# Shaping an antibody against a UPF0033 domain

The target, a UPF0033 domain-containing protein from Nitrosomonadales: MEIMYQAQLNLGDVDSPVPMIRTKETLDLLSVSDVLRVTVARESAVQNIKTLVSNNPFELLSLSKEDNQYVLLIKKL

The starting antibody Fv: VH: EVQLVESGGGLVQPGGSLRLSCAASGYTISDYISNWVRQAPGKGLEWVGMILDSYGFLRYNQKFKDRFTISVDKSKNTLYLQMNSLRAEDTAVYYCARSLFIKEPGIFGYWGQGTLVTVSS VL: DIQMTQSPSSLSASVGDRVTITCRASKTVSNKVAWYQQKPGKAPKLLIYSASSLQSGVPSRFSGSGSGTDFTLTISSLQPEDFATYYCQQLDSAPYTFGQGTKVEIK

Structure prediction before any mutation:
């Protein structure tokens, strides 16, 4: 099943806390029900973003690994 | 002051590809949201997509997502639109536009002059 | 996608007239509406953002109002240089759709 997304955030290999901060700022700009595709290089960024999602009106729809990057699909509630 | 200059338009056959450029001056293009907007001859305006390069943020009108790619070359202060698998209905003047505010999406405060793309056999 | 429907599609008016153009969104867009003016052969020019905020350098005869789904651009005293096509745009959710335009003819 392919999940449709409306925006992308390609963060690459940046240091904490930048991935979490940019993910929050971007989701705040999106509309309710928009899905953001976030790519990060480090598992530590994944864990920080999962914590962000759990503490905000966001929903993690999927987490996968593609070509040495982690891909998160996050819905704004 | 802030200037945006599009180039790279021209005549292309259906199925072809074309890369448009938007050279920015008077500001750092990576720091603002950049947009592509098109207008078919005698028709209205259609938003194509946007990029905030410093964030790695991209958003496309889903209509174009599989065929068009937006990118920035920071060293040249230039925005690009790569258009593939072009169709007759892609014939339009293509504008680049910059957001009015750094963090607010989509209010198109600055526009280039446009570049014409004609897709015809 | 949110549809933006402008009314009328065109109008003719005399210099000095009050002109009103309306725009209706198919879903609520709060105050996230912009208005643009486009003259033949030129790029669009931003007039109004956030439904009612006047862009710097735009004459005070232009004003915007509305929230939710119904929005209005008003030109209080039409001038010869206001011959143009006017577009509304919603900025609430992508794709950031424009109305089909309203052509204002002087005379």
């Amino acid at each position: 099943m392919e999940i449709m997304y409306q925006a992308q955030l390609n963060l690459g290999d940046v240091d904490s806390p930048v991935p979490m901060i940019r993910t929050k700022e971007t989701l705040d700009l999106l509309s309710v029900s928009d899905v953001l595709r976030v790519t990060v290089a480090r598992e530590s960024a994944v864990q920080n973003i999962k914590t962000l999602v759990s503490n905000n009106p966001f929903e993690l729809l999927s987490l996968s690994k593609e070509d040495n990057q982690y891909v998160l699909l996050i819905k704004k509630l | 002051e802030v200037q945006l200059v599009e180039s790279g338009g021209g005549l292309v056959q259906p199925g072809g590809s074309l890369r448009l450029s938007c050279a920015a001056s008077g500001y750092t293009i990576s720091d603002y949201i950049s947009n592509w907007v098109r207008q078919a001859p005698g028709k209205g305006l259609e938003w194509v997509g946007m990029i905030l390069d410093s964030y790695g943020f991209l958003r496309y009108n889903q209509k174009f997502k599989d065929r068009f790619t937006i990118s920035v070359d920071k060293s040249k202060n230039t925005l690009y639109l790569q258009m593939n698998s072009l169709r007759a209905e892609d014939t339009a003047v293509y504008y680049c536009a910059r957001s009015l505010f750094i963090k607010e999406p989509g209010i198109f405060g600055y526009w280039g002059q446009g570049t014409l793309v004609t897709v015809s056999s | 996608d949110i549809q933006m429907t402008q009314s009328p599609s065109s109008l003719s008016a005399s210099v000095g007239d009050r002109v009103t153009i309306t725009c209706r969104a198919s879903k609520t867009v709060s105050n996230k509406v912009a208005w643009y003016q486009q003259k033949p052969g030129k790029a669009p020019k931003l007039l109004i953002y956030s439904a009612s905020s006047l862009q710097s350098g735009v004459p005070s005869r232009f004003s915007g109002s509305g929230s939710g789904t119904d929005f209005t651009l008003t030109i209080s005293s039409l001038q010869p240089e206001d011959f143009a096509t006017y577009y509304c745009q919603q900025l609430d959710s992508a794709p950031y759709t424009f109305g089909q335009g309203t052509k204002v003819e002087i005379k």

The site spans helical residues R22, E25, T26 and L29, strand residues A7 to N10 and D34, and loop residues including Y5, Q6, L30 and S31. The antibody meets it mainly through CDR-H2, where heavy-chain G56 and L58 form backbone hydrogen bonds with target N10 and Q8. Numbering runs sequentially along each chain.

All structures and binding effects here are computed, not measured. Each round is compared with the incumbent, the best design so far.

## CDR-H2 along the helix and strand

Round 1. Is heavy-chain F57Q a good or a bad idea for binding?

Result: A bad idea, as predicted affinity drops sharply. Heavy-chain F57 rests against target A7, T26 and L30, a largely nonpolar patch that probably suits a ring better than an amide. The variant cannot be placed reliably, so its contacts are unknown.

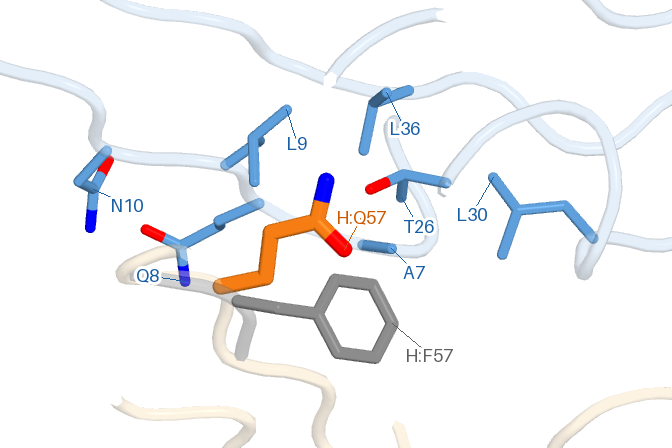
Heavy-chain F57Q overlaid on the earlier pose near target A7, T26 and L30, with the old side chain gray, the new one orange and target residues blue. In every panel, a dashed line is a polar contact in that particular model; the description keeps to bonds found in a majority of the models.

Round 2. How does heavy-chain Y55N compare with the incumbent?

Result: Its predicted affinity falls far short. The tyrosine lies against target R22 and E25 and hydrogen-bonds to E25. Asparagine touches and hydrogen-bonds to R22 but loses E25, suggesting that a small polar group cannot replace a broad ring.

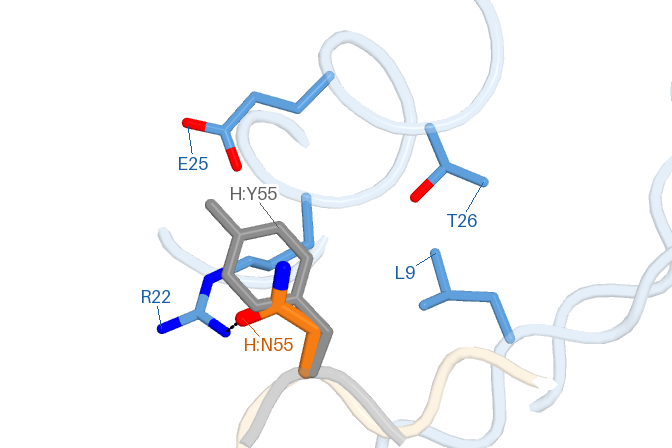
Heavy-chain Y55N beside target R22, E25 and T26.

Round 3. With heavy-chain Y55W+L100P, would the antibody hold the target more firmly?

Result: Yes, much more firmly in the prediction, and this becomes the incumbent. Tryptophan still covers target R22 and E25, though without the hydrogen bond to E25. Backbone hydrogen bonds from heavy-chain S54 to target R22 and light-chain D92 to target S31 also disappear.

The larger ring may fit those long helical side chains better. Position 100 in CDR-H3 makes no lasting target contact with either residue, but proline could shape the loop, so neither mutation can take sole credit.

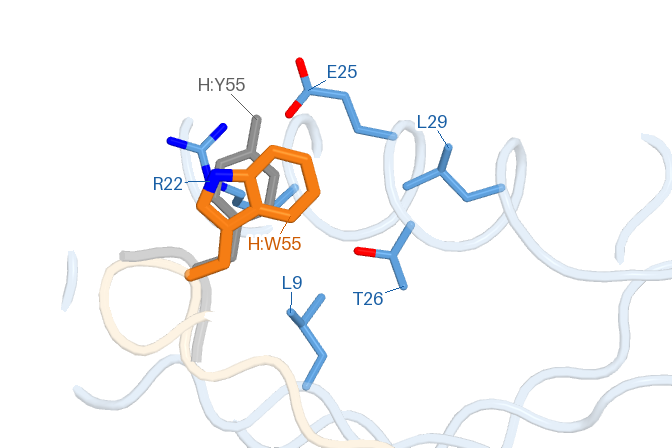
Heavy-chain Y55W beside target R22, E25 and L29.

Round 4. Does heavy-chain W55F help or hurt?

Result: It hurts, with a steep fall in predicted binding. Phenylalanine touches the same target residues, R22 and E25, and heavy-chain S54 regains its bond to R22. The contacts alone do not explain the loss, though tryptophan's greater surface may matter.

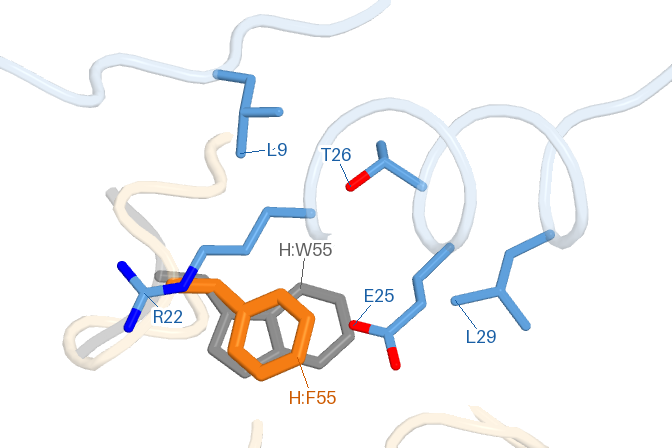
Heavy-chain W55F beside target R22, E25 and L29.

Round 5. Where does heavy-chain L58W stand against the incumbent?

Result: Below it in predicted affinity. Tryptophan keeps leucine's backbone bond and packing with target Q8 and also reaches N10. However, heavy-chain F57 leaves target A7, and heavy-chain K65 loses its hydrogen bond to the target Y5 backbone. The extra bulk may disturb the fit along the strand.

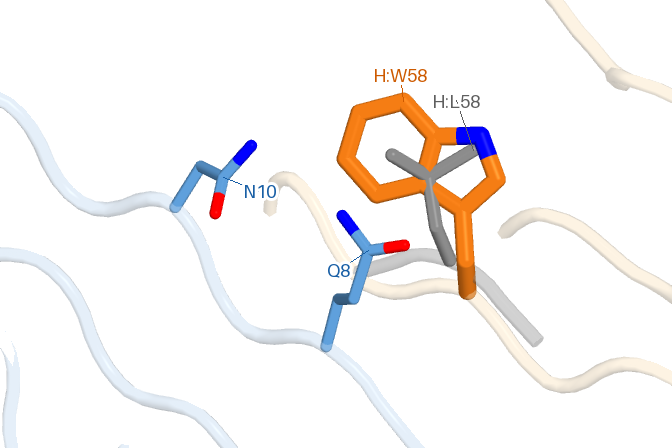
Heavy-chain L58W beside target Q8 and N10.

Round 6. Would heavy-chain W55E give a tighter grip?

Result: No, the predicted grip is far weaker, and no dependable pose emerges. Glutamate might seem a partner for target R22, but it removes the ring and would bring negative charge near target E25.

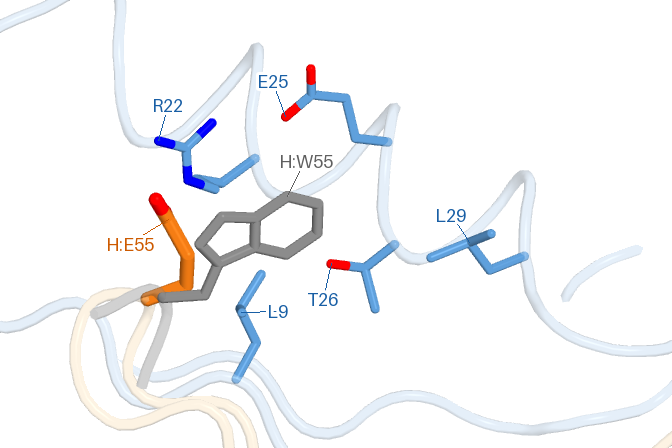
Heavy-chain W55E overlaid on the earlier pose near target R22 and E25.

## The CDR-L3 edge and the CDR-H2 aromatics

Round 7. Is light-chain S93Y a good move or a bad one?

Result: Neither, as predicted binding holds steady. Serine only grazes target S31, while tyrosine settles against it. This added contact at the edge seems to contribute little, and the incumbent stays.

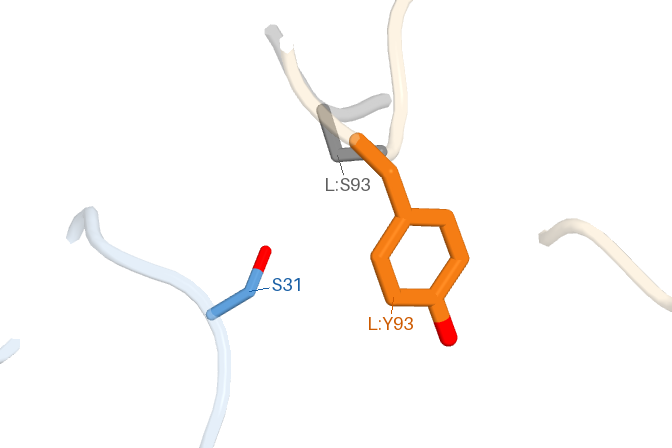
Light-chain S93Y beside target S31.

Round 8. How does heavy-chain F57W+K103S measure up?

Result: It trails far behind in predicted affinity. At position 57, contact shifts from target A7 and T26 to T26 and L29, and heavy-chain L58 stops packing against target Q8. Position 103 in CDR-H3 merely brushes the target, at E25 before and L29 after. Tryptophan may be too large here, but the lysine's removal could also contribute.

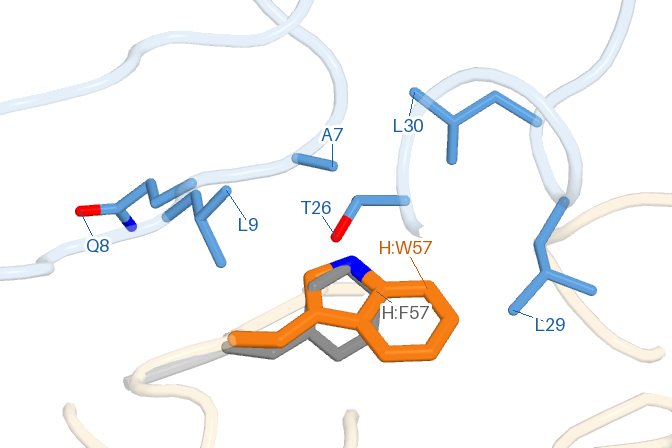
Heavy-chain F57W among target A7, T26, L29 and L30.

Round 9. Had the antibody carried heavy-chain W55E+F57L, would it hold on better?

Result: No, its predicted hold is much weaker, and its position is uncertain. Gone are the rings that cover target R22 and E25 and target A7 and T26. W55E already does badly alone, so this says little about leucine at 57.

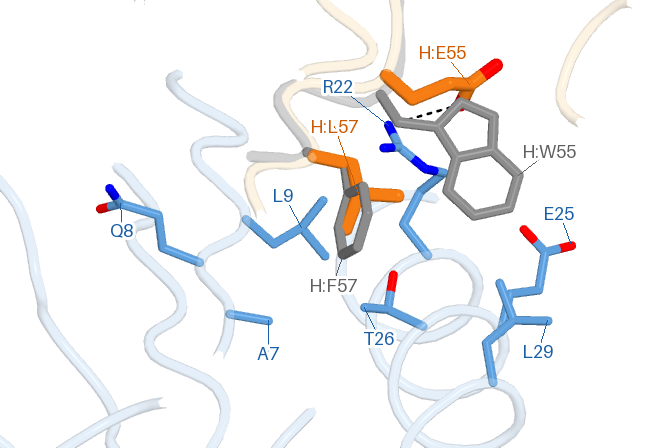
Heavy-chain W55E+F57L with target A7, R22, E25 and T26.

## Around target D34 and S31

Round 10. Is heavy-chain R59Y good or bad for binding?

Result: Good, since predicted affinity rises, and the mutation joins the incumbent. This CDR-H2 arginine forms a salt bridge with target D34 and hydrogen-bonds to the Q6 backbone. Tyrosine instead hydrogen-bonds to D34 and nestles against target Q6, A7, L30 and D34. Broader packing with a polar tip apparently outweighs the charge pair.

Nearby, heavy-chain Q62 switches from target Y5 to Q6, heavy-chain P105 gains contact with target L29, and heavy-chain F57 gives up target A7.

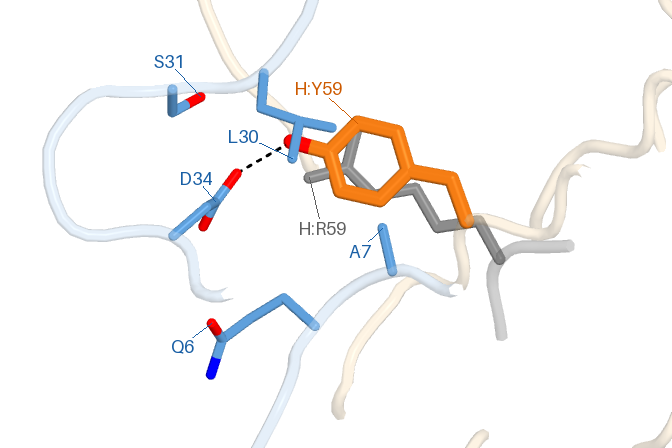
Heavy-chain R59Y among target Q6, A7, L30 and D34.

Round 11. How does heavy-chain Y59K + light-chain D92A compare?

Result: It falls short in predicted affinity. Of tyrosine's partners, lysine keeps only target A7, forming no salt bridge with D34, and the gains at heavy-chain Q62 and P105 reverse. Light-chain position 92 goes from skimming target S31 to a backbone hydrogen bond with it. Losing the ring is the likelier cause, though the mutations are not separated.

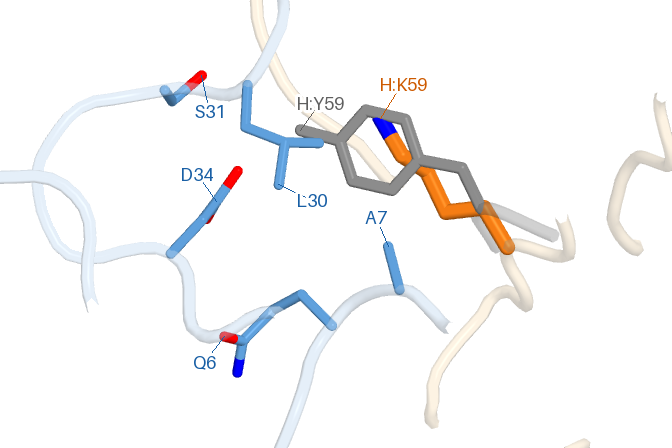
Heavy-chain Y59K among target Q6, A7, L30 and D34.

Round 12. Would light-chain L91E make the antibody cling more tightly?

Result: Yes, predicted binding is firmer, and this is the new incumbent. Neither residue at this CDR-L3 position holds a steady contact with the target. Heavy-chain W55 gains target L29, while hydrogen bonds from heavy-chain Q62 to target Q6 and light-chain A94 to target S31 vanish. The effect is presumably indirect, and the contacts do not clearly account for it.

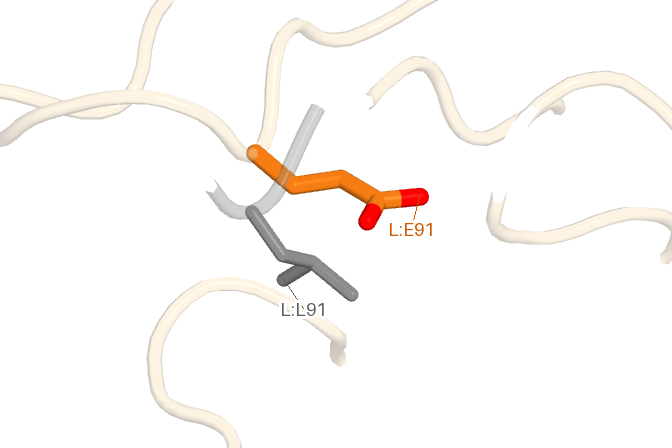
Light-chain L91E, with no target residue close enough to be drawn.

Round 13. Is light-chain D92V a help or a hindrance?

Result: Neither, as predicted affinity is about unchanged, and the incumbent remains. Both aspartate and valine only skim target S31, which may be why removing the charge matters so little.

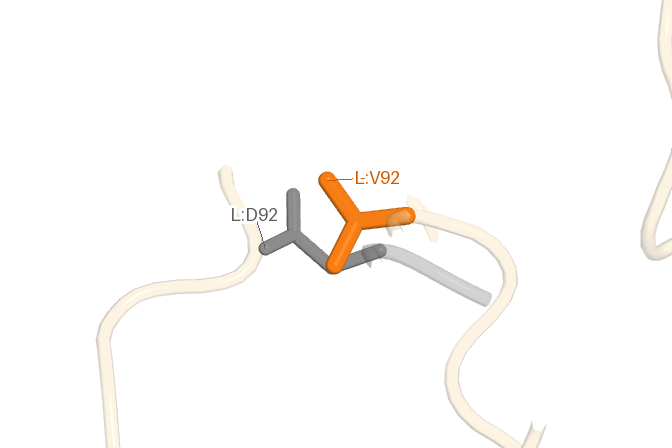
Light-chain D92V, with no target residue near enough to appear.

Round 14. How does heavy-chain Y59Q + light-chain S93H fare against the incumbent?

Result: Far worse in predicted affinity. Glutamine retains target A7 but loses Q6, L30 and the hydrogen bond to D34. Histidine leans on target S31, which serine scarcely reaches. Since a ring at light-chain 93 made little difference in round 7, suspicion falls on Y59Q, without proof.

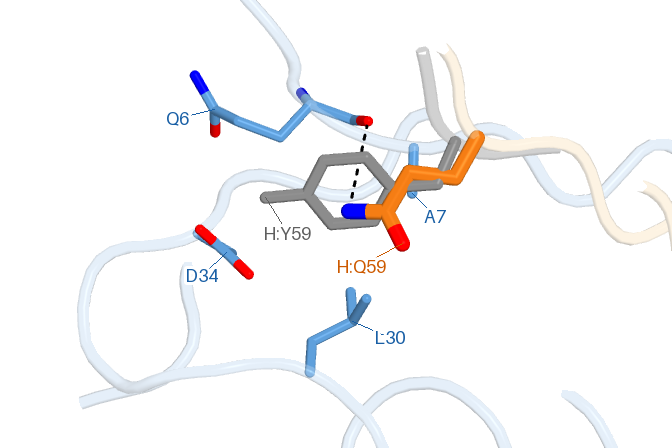
Heavy-chain Y59Q among target Q6, A7, L30 and D34.

Round 15. With heavy-chain Y59S, would the hold be stronger?

Result: No, the predicted hold is far weaker. Serine touches target A7 and hydrogen-bonds to the Q6 backbone, and heavy-chain F57 regains A7, but position 59 no longer reaches target L30 or D34. This lone mutation supports the inference that tyrosine's reach and packing matter.

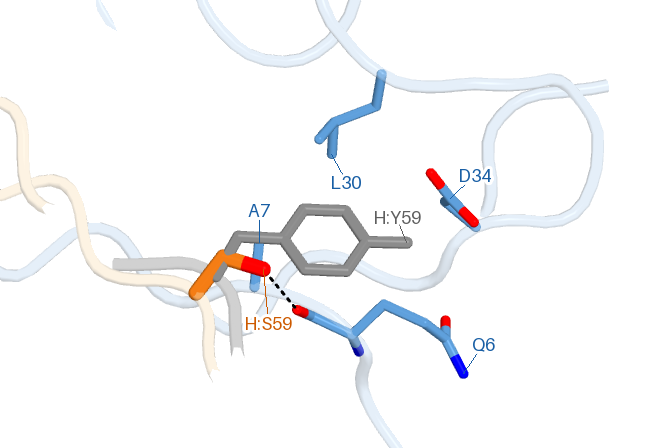
Heavy-chain Y59S among target Q6, A7, L30 and D34.

## What the target wants

The best design comes from round 12 and carries heavy-chain Y55W+R59Y+L100P and light-chain L91E. It has a confidently modelled interface and is predicted to bind far better than the start.

Its sequence: VH: EVQLVESGGGLVQPGGSLRLSCAASGYTISDYISNWVRQAPGKGLEWVGMILDSWGFLYYNQKFKDRFTISVDKSKNTLYLQMNSLRAEDTAVYYCARSPFIKEPGIFGYWGQGTLVTVSS VL: DIQMTQSPSSLSASVGDRVTITCRASKTVSNKVAWYQQKPGKAPKLLIYSASSLQSGVPSRFSGSGSGTDFTLTISSLQPEDFATYYCQQEDSAPYTFGQGTKVEIK

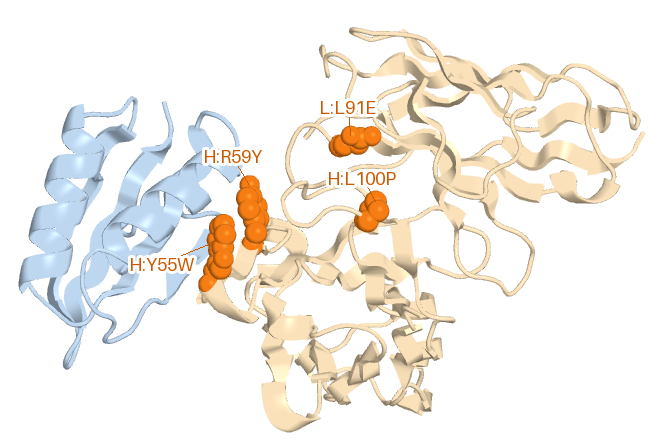
The whole final complex, with the target pale blue, the antibody pale orange and side chains that differ from the start as orange spheres.

The predictions favor three aromatic residues in heavy-chain CDR-H2: tryptophan at 55 over target R22, E25 and L29, phenylalanine at 57 against T26 and L30, and tyrosine at 59 across Q6, A7 and L30 with a hydrogen bond to D34. Between them, heavy-chain G56 and L58 pair with the backbone of target N10 and Q8. Heavy-chain Q62 and K65 hold the target Y5 backbone, and heavy-chain P105 rests on target L29.

Heavy-chain P100 and light-chain E91 lack steady target contacts, and only E91 has a predicted benefit shown on its own. Light-chain 92 and 93 appear tolerant, with little to gain.

The predictions argue against replacing the three rings with small, polar or charged side chains, even ones that offer a hydrogen bond or salt bridge. They also disfavor shrinking heavy-chain 55 to phenylalanine, and enlarging 58, or possibly 57, to tryptophan. Each ring seems to need the right size for its own patch.